# Editing an antibody Fv against a Metallosphaera DUF3211 protein

The target is a DUF3211 domain-containing protein from Metallosphaera.

Target sequence: MILELSVGTSHDVESLRIILSDPYFVLPAIFPSIKELKILGGSFQGYANYLGIEHEVSGNIYISKNEVTYPFTLSKGKNLGAGKLTFYLTPGRVLIRLEYEGWMERLAGGLLRGWVKKFSNDLEEKVRMERIKRKI

Starting Fv, numbered sequentially along each chain: VH: EVQLVQSGAEVKKPGESLKISCKGSGYTFTSYYIGWVRQMPGKGLEWMGIIDPSNSKTRYSPSFQGQVTISADKSISTAYLQWSSLKASDTAMYYCARMDPSSDYGLPFDYWGQGTLVTVSS VL: QSVLTQPPSVSGAPGQRVTISCTGSSSKFGEDLEVHWYQQLPGTAPKLLIYGNDERPSGVPDRFSGSKSGTSASLAITGLQSEDEADYYCQSIDNNGTLLVFGGGTKLTVL

Predicted starting complex, target first:
């Protein structure tokens, strides 16, 4: 499953890179049920839930000048799903790419698509509010 | 052959307790979730809750939270639905149904029990 | 009360095509979520008829088909037969992934 969204923005690339590289800003938007989120270096770990089906969410955060990438794994026992959320940053535009395959690909993929679409629609205002909060 | 065989019909009075069963066969019981579905006379299907028999973790529909208890005994491949004090409004058909938590096609109920009719009257 | 809305009844003559709609609430149902369908013959348990919007389990005739566009799903039955007289339910999850939801059901009458 692959989703690509193009979002217009008034925010500069540096501000977007800073905010979108913060897992406490991004991950609750694409995993609304996430809890016990722990960040260690460039890695993250937490737990999410679909209909009482608890599973682990883990991954990494890779940051470059024009790109922020969140490769992640969903796991429940031997069942594994692999995904990647990428933000491509250019002046005036953010391209958001979501990939997911494996465990419950249709259900988890459908939920993730809906949550990423909502995040994309809210992005301009959420970043504006976050920049005010961080004074950047 | 996958089968879910439910316990027989029950006629009860208000205030009585009841535990009905759903026995799975023809598959690895702990690899699949069991859901319970109520159908009141002449009405549609209502999801009550789901259990993972491997660890007994449950999820209840808000309408049924605190109203029933869902449990499982994996040693005999059986799930249960239980009331501590029945009401006349509990009169309904109750189905168990199986879900594959590892399926790529989401969470349809792929196999259903035959149903257990519960009648609660004075 | 339903996140998924179905017409209460539909009817058709033998050999005709009928469709049954399942329309999701825009606020509680995501357009990217899949819909499953169940057939409940009179006096029997529900049976999985269509899953993942359009997939047929083994043993389900190809005259049953499903489709979905946005938040609206459809079950089509062609070559209608008297044994198709049943109640039909759509099912999915809510857009938060926390609730299993059924449509209210549609009674199909074969004239």
């Amino acid at each position: 499953m692959i989703l690509e969204l193009s979002v217009g923005t008034s925010h500069d690339v540096e501000s977007l890179r800073i905010i979108l590289s913060d897992p406490y800003f991004v991950l609750p938007a694409i995993f609304p049920s996430i809890k016990e989120l722990k960040i260690l270096g460039g890695s993250f770990q937490g737990y999410a839930n679909y209909l009482g089906i608890e599973h682990e969410v883990s991954g990494n955060i890779y940051i470059s000048k024009n790109e922020v990438t969140y490769p992640f794994t969903l796991s429940k026992g031997k069942n594994l799903g692999a995904g990647k959320l990428t933000f491509y940053l250019t002046p005036g535009r953010v391209l958001i790419r979501l990939e997911y395959e494996g465990w419950m690909e249709r259900l988890a993929g459908g939920l993730l698509r809906g949550w990423v679409k909502k995040f994309s629609n809210d992005l301009e205002e959420k970043v504006r509010m976050e920049r005010i909060k961080r004074k950047i | 052959e996958v089968q879910l065989v439910q316990s027989g019909a029950e006629v009860k009075k208000p205030g009585e307790s009841l535990k009905i069963s759903c026995k799975g066969s023809g598959y690895t019981f702990t690899s699949y979730y069991i859901g319970w579905v109520r159908q009141m006379p002449g009405k549609g299907l209502e999801w009550m809750g789901i259990i993972d028999p491997s660890n007994s973790k449950t999820r209840y529909s808000p309408s049924f939270q605190g109203q029933v208890t869902i449990s499982a005994d994996k040693s005999i491949s059986t799930a249960y639905l239980q009331w501590s004090s029945l009401k006349a409004s509990d009169t309904a058909m109750y189905y168990c149904a199986r879900m594959d938590p590892s399926s790529d096609y989401g969470l349809p109920f792929d196999y259903w029990g035959q149903g257990t009719l519960v009648t609660v009257s004075s | 009360q339903s996140v998924l809305t179905q017409p209460p009844s539909v009817s058709g003559a033998p050999g005709q095509r009928v469709t049954i709609s399942c329309t999701g609430s825009s606020s509680k149902f995501g357009e990217d979520l899949e819909v499953h369908w169940y057939q409940q013959l009179p006096g029997t348990a529900p049976k999985l008829l269509i899953y993942g919007n359009d997939e047929r389990p083994s043993g389900v005739p190809d005259r049953f088909s499903g489709s979905k566009s946005g938040t609206s799903a459809s079950l089509a039955i062609t070559g209608l037969q008297s044994e198709d007289e049943a109640d039909y339910y759509c099912q999915s999850i809510d857009n938060n992934g926390t609730l299993l939801v059924f449509g209210g059901g549609t009674k199909l009458t074969v004239l």

All structures here are computed rather than measured, as is every gain, loss or lack of change in binding.

## 1. Light E55R

The light E55R edit, in CDR-L2, leaves computed binding about level, and the starting design remains the incumbent. Light Glu55 only grazes target Arg106, and the arginine that replaces it puts a positive charge near that same residue. Repulsion might be expected, so the neutral result suggests that this position is too peripheral for its charge to matter much.

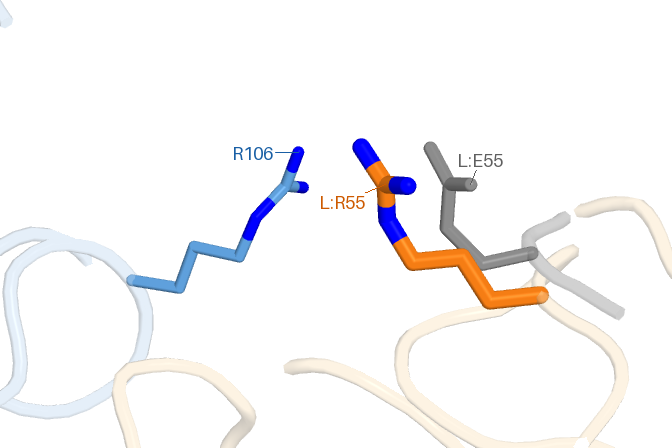
Light E55R beside target Arg106, with the old side chain in gray, the new one in orange and the target in blue. Here and below, any dashes link polar atoms that lie close in one sampled model; the text goes by what most predictions agree on, which may be fewer bonds.

## 2. Heavy R59Q

Heavy R59Q, in CDR-H2, is neither favored nor disfavored by the calculation and is not kept. The arginine rests against target Leu51 and Gly52. Glutamine still packs against Leu51 and hydrogen bonds to the Gly52 backbone, so this target loop appears to accept either long polar side chain, charged or not.

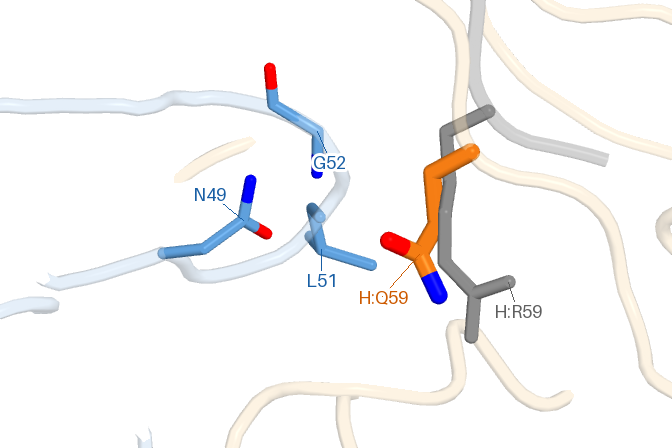
Heavy R59Q with target Asn49, Leu51 and Gly52.

## 3. Heavy S102Y

In CDR-H3, heavy S102Y is predicted to impair binding, so serine stays. The serine makes only glancing contact with target Asn79 and Trp103, and the tyrosine cannot be placed reliably. There may be too little room for a ring, but no modelled contacts confirm this.

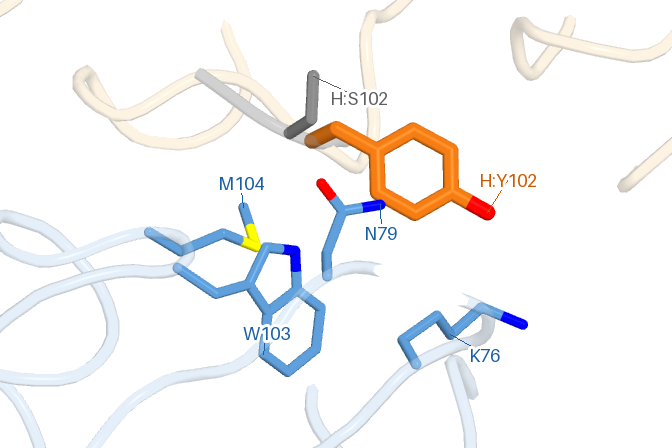
Heavy S102Y near target Lys76, Asn79, Trp103 and Met104.

## 4. Heavy D52Y

Computed binding goes down sharply with heavy D52Y, in CDR-H2, and the edit is dropped. In the incumbent, heavy Asp52 forms a salt bridge with target Lys76, whereas the tyrosine's position is uncertain. The edit removes a negative charge and adds considerable bulk, and either could contribute to the loss.

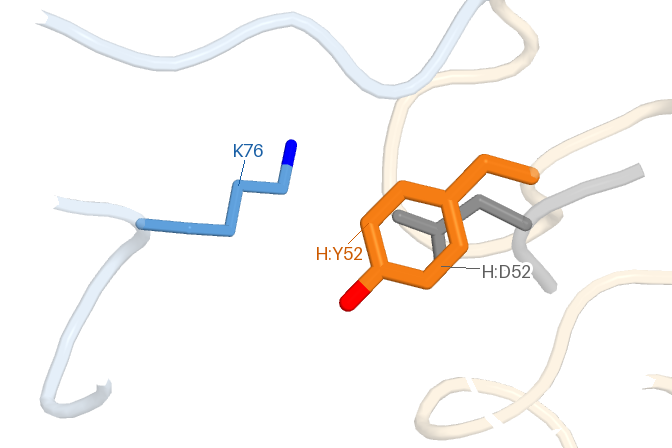
Heavy D52Y next to target Lys76.

## 5. Light L33D

The design carrying light L33D, in CDR-L1, is expected to be a much weaker binder than the incumbent and is set aside. The leucine lies against Gly110 and Leu111 on a target helix. No dependable geometry emerges for the aspartate. A likely explanation is that this nonpolar patch offers a carboxylate nothing in return for the water it must shed.

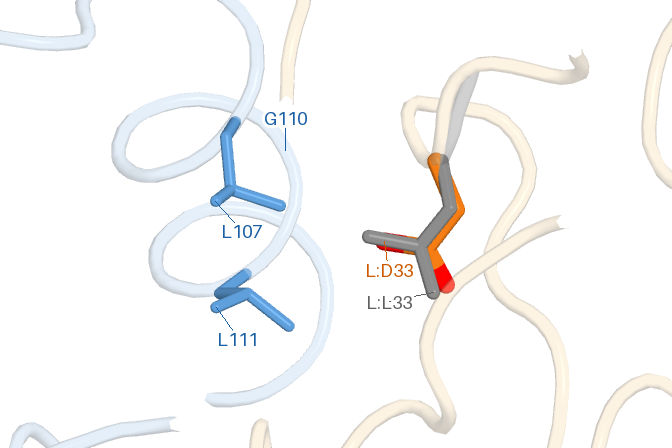
Light L33D with target Leu107, Gly110 and Leu111.

## 6. Heavy D52S

Heavy D52S is disfavored by the calculation, and CDR-H2 keeps its aspartate. Serine cannot reproduce the salt bridge to target Lys76, and its own placement is unresolved. Since both a small and a large neutral residue fall short, the charge probably matters. The heavier penalty for tyrosine may reflect an added cost of size.

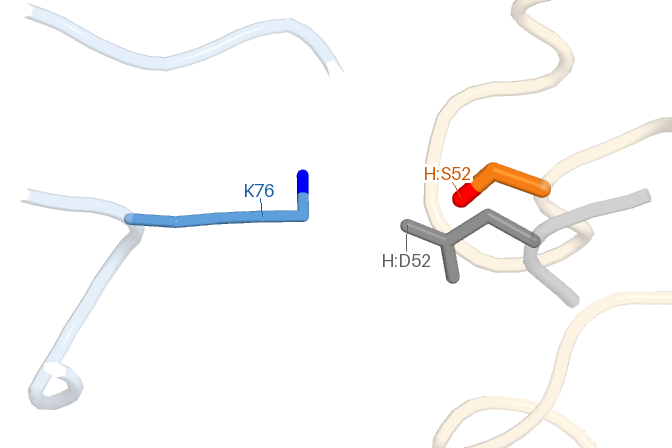
Heavy D52S alongside target Lys76.

## 7. Light I93L

With light I93L, in CDR-L3, computed binding goes down and the incumbent stands. Isoleucine touches target Leu51, Leu107 and Leu111. Leucine retains Leu51 and Leu107 but no longer reaches Leu111, while heavy Met99 picks up a contact with target Leu51. The old and new side chains are hydrophobic isomers, so the position of the branch seems to affect the fit against this leucine cluster.

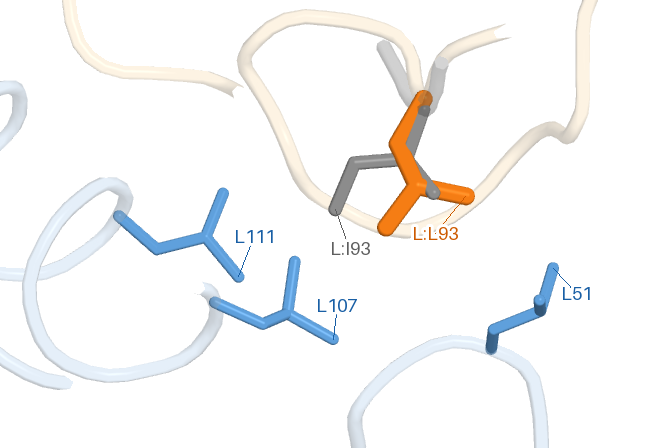
Light I93L among target Leu51, Leu107 and Leu111.

## 8. Light D32F

Light D32F, in CDR-L1, is predicted to improve binding greatly, and this design becomes the incumbent. The aspartate packs against target Gly110 and Arg113 and forms salt bridges with Arg113 and Lys117. Phenylalanine gives up the charge pairing and covers a wider area of the target: Leu3, Gly110, Arg113, Gly114 and Lys117. Elsewhere, heavy Leu107 loses contact with target Ile53.

Target Gly110 and Gly114 are a helical turn apart and, lacking side chains, probably leave a shallow hollow that suits a flat ring. The hydrocarbon stems of arginine and lysine can line such a hollow, which would explain why a positively charged neighborhood prefers an aromatic residue to an acid.

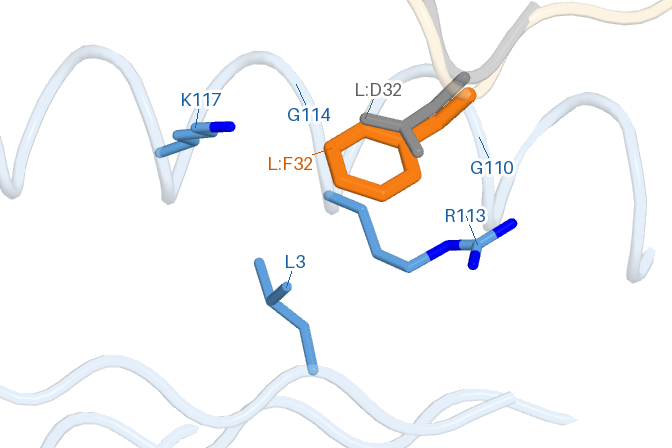
Light D32F with target Leu3, Gly110, Arg113, Gly114 and Lys117.

## 9. Heavy L107V

The calculation favors heavy L107V, in CDR-H3, which joins light D32F in the new incumbent. The binder's leucine contacts target Leu51, Met104 and Leu107, and the shorter valine keeps only target Leu107. At the same time, heavy Trp47 in the framework comes to rest on target Leu51, and heavy Tyr105 gains a hydrogen bond to target Arg106. The benefit may therefore be indirect, with a smaller side chain letting its neighbors settle against the target.

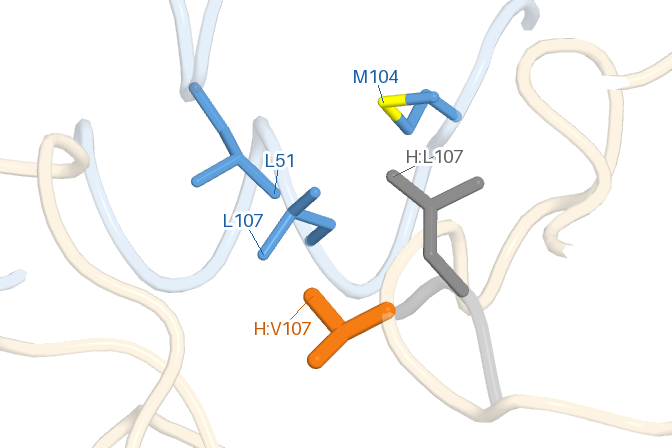
Heavy L107V beside target Leu51, Met104 and Leu107.

## 10. Light F32E

Light F32E sends computed binding steeply down, so phenylalanine is retained in CDR-L1. Glutamate behaves much like the original aspartate, touching target Gly110 and Arg113 and pairing with the charges of Arg113 and Lys117. The ring's packing against target Leu3, Gly114 and Lys117 disappears, as do the hydrogen bonds from heavy Asp104 to the target Glu105 backbone and from heavy Tyr105 to target Arg106. Salt bridges again seem a poor substitute for covering this surface.

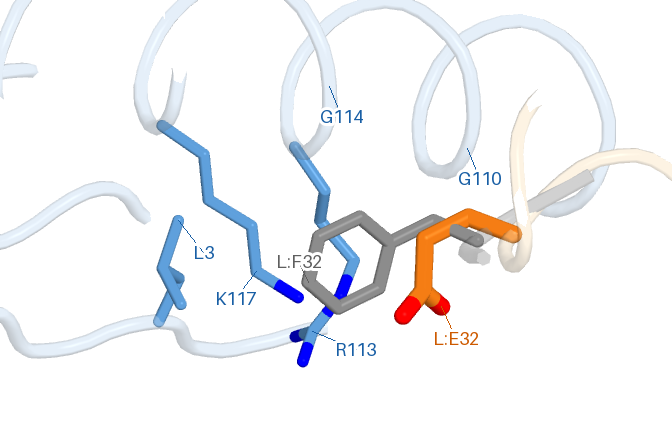
Light F32E near target Leu3, Gly110, Arg113, Gly114 and Lys117.

## 11. Light E34L

A far weaker binder is expected from light E34L, in CDR-L1, and the edit is discarded. Glutamate both lies against target Arg106 and forms a salt bridge with it, while leucine provides only the packing.

The surroundings shift too. Heavy Pro101 exchanges its backbone hydrogen bond to target Trp103 for contact with Ile53. Heavy Trp47 leaves target Leu51 as heavy Val107 reaches it, light Leu33 leaves target Gly110, and light Ile93 gains target Leu111. The lost charge pair is the simplest explanation, although these rearrangements may contribute.

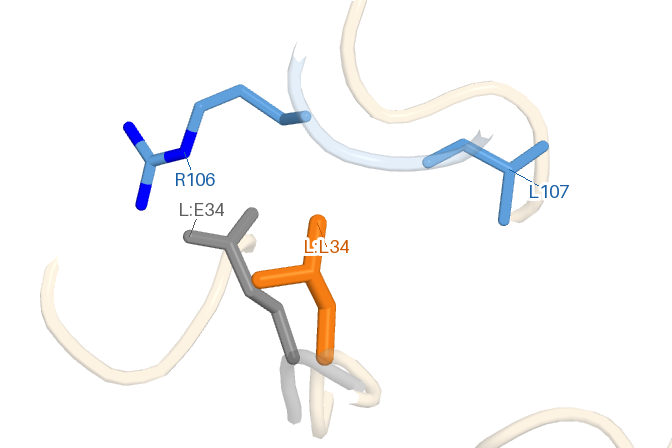
Light E34L with target Arg106 and Leu107.

## 12. Heavy Y33F

Predicted binding is essentially unchanged by heavy Y33F, in CDR-H1, and the incumbent keeps its tyrosine. Both rings sit against target Ile53. The hydroxyl thus appears to add little to the nonpolar contact that the ring already supplies.

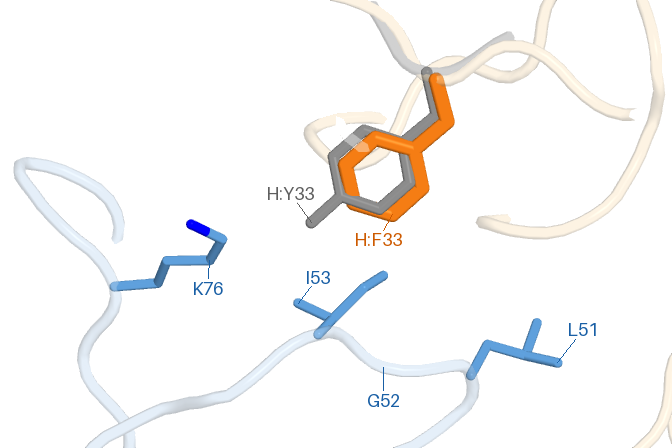
Heavy Y33F among target Leu51, Gly52, Ile53 and Lys76.

## 13. Light F32W

The calculation disfavors light F32W, in CDR-L1, and it is not carried forward. Like phenylalanine, tryptophan spans target Leu3, Gly110, Arg113, Gly114 and Lys117, but neighboring light Glu31 loses its salt bridge with target Lys117. The larger ring reaches no new residues and may disturb the charge pair at the edge of the site.

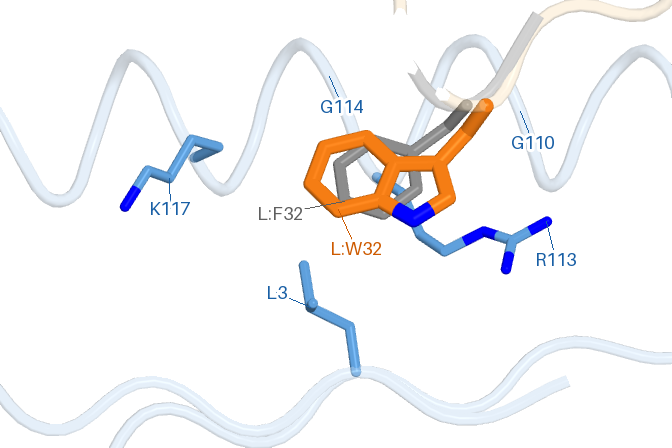
Light F32W against target Leu3, Gly110, Arg113, Gly114 and Lys117.

## 14. Light E34Y

Light E34Y is predicted to impair binding severely, so glutamate stays in CDR-L1. Tyrosine keeps contact with target Arg106 but cannot form the salt bridge. Heavy Pro101 again loses its backbone hydrogen bond to target Trp103, heavy Val107 parts from target Leu107, and light Phe32 from target Leu3. With aliphatic and aromatic replacements both faring badly, the negative charge looks like the important feature here.

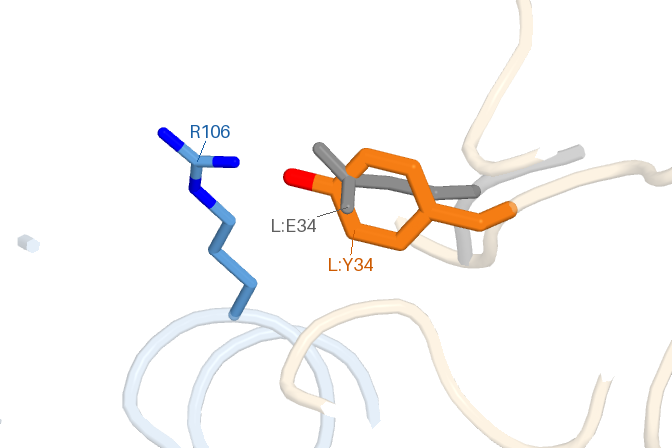
Light E34Y next to target Arg106.

## 15. Light N95Q

Computed binding holds steady with light N95Q, in CDR-L3, and the incumbent is unchanged. Asparagine and glutamine each hydrogen bond to target Trp115 through their own backbone. That bond does not involve the edited side chain, which probably explains why an extra methylene is tolerated.

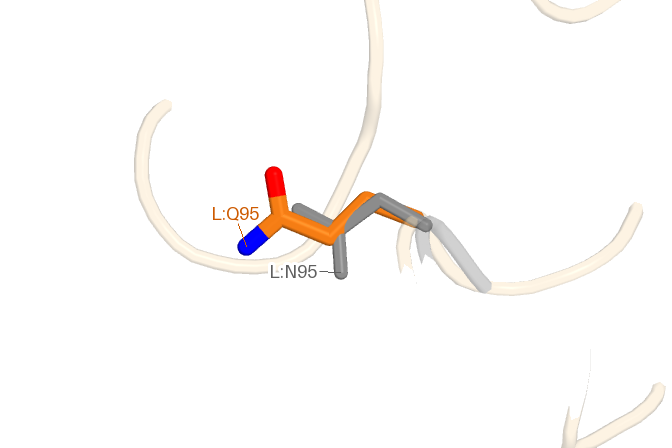
Light N95Q, with no target residue near enough to be drawn.

## 16. Light F32G

Light F32G, in CDR-L1, is strongly disfavored by the calculation and is dropped. The ring's broad contact with target Leu3 and the helix shrinks to a faint brush with target Arg106 and Gly110. Heavy Asp104 also loses its hydrogen bond to the target Glu105 backbone.

Heavy Tyr33 gains packing and a hydrogen bond at the backbone of target Gly52, and heavy Pro101 meets target Ile53, but these do not compensate. The result suggests that phenylalanine contributes through its ring, beyond simply displacing an acid.

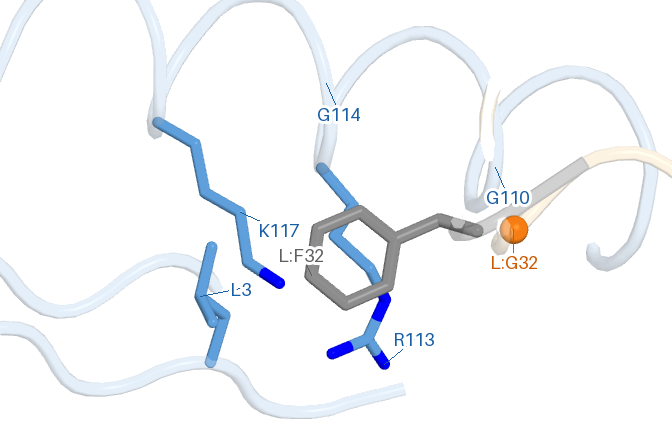
Light F32G with target Leu3, Gly110, Arg113, Gly114 and Lys117.

## 17. Heavy Y105L

The design with heavy Y105L, in CDR-H3, is expected to be a weaker binder and does not replace the incumbent. Tyrosine packs against target Arg106 and hydrogen bonds to it, whereas leucine hardly reaches it.

The arginine gains hydrogen bonds with the backbones of heavy Asp104 and light Gly52, plus a salt bridge with light Glu55. However, heavy Trp47 loses target Leu51, and the hydrogen bonds from heavy Pro101 to target Trp103 and from heavy Asp104 to target Glu105 vanish. Tyrosine may help hold CDR-H3 in place as well as engaging the arginine.

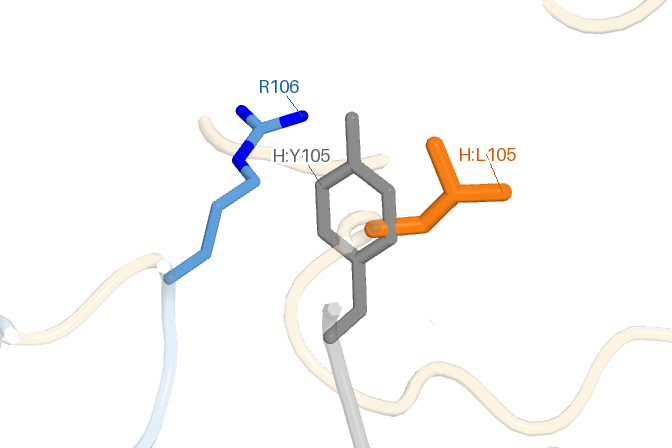
Heavy Y105L beside target Arg106.

## The resulting design

The best design overall carries light D32F and heavy L107V. It is predicted to bind far better than the starting Fv, and its interface is modelled with confidence.

Final sequence: VH: EVQLVQSGAEVKKPGESLKISCKGSGYTFTSYYIGWVRQMPGKGLEWMGIIDPSNSKTRYSPSFQGQVTISADKSISTAYLQWSSLKASDTAMYYCARMDPSSDYGVPFDYWGQGTLVTVSS VL: QSVLTQPPSVSGAPGQRVTISCTGSSSKFGEFLEVHWYQQLPGTAPKLLIYGNDERPSGVPDRFSGSKSGTSASLAITGLQSEDEADYYCQSIDNNGTLLVFGGGTKLTVL

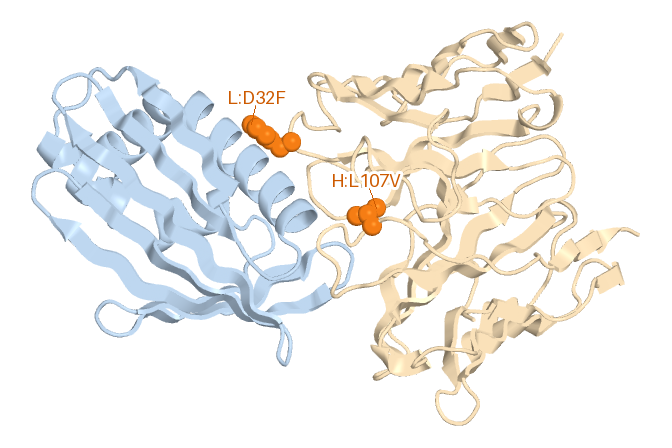
The whole final complex, with the target in pale blue, the binder in pale orange and the side chains changed by light D32F and heavy L107V as orange spheres.

## What this target wants from a binder

On the target helix around Gly110 and Gly114, the predictions favor nonpolar cover. Phenylalanine is the best residue tried at light 32, with tryptophan behind it and acids or glycine far behind. The adjacent light 33 does much better as leucine than as aspartate.

At target Arg106, they favor an acid at light 34 and a tyrosine at heavy 105 that can both pack and hydrogen bond. Aspartate is also preferred at heavy 52, although its salt bridge to target Lys76, present at the start, is not seen in the final model.

Around target Leu51 and Leu107, hydrophobic shape seems to count. Isoleucine at light 93 and valine at heavy 107, both beta-branched, are each favored over leucine. Backbone hydrogen bonds from heavy Pro101, heavy Asp104, light Asn95 and light Gly97 further tie the loops to the target. Light 55, light 95, heavy 33 and heavy 59 each tolerate the one substitution tried, without predicted gain.

The predictions argue against putting acids on the helix's nonpolar patch, neutralizing light Glu34 or heavy Asp52, and adding bulk at light 32 or heavy 102 beyond phenylalanine and serine, respectively.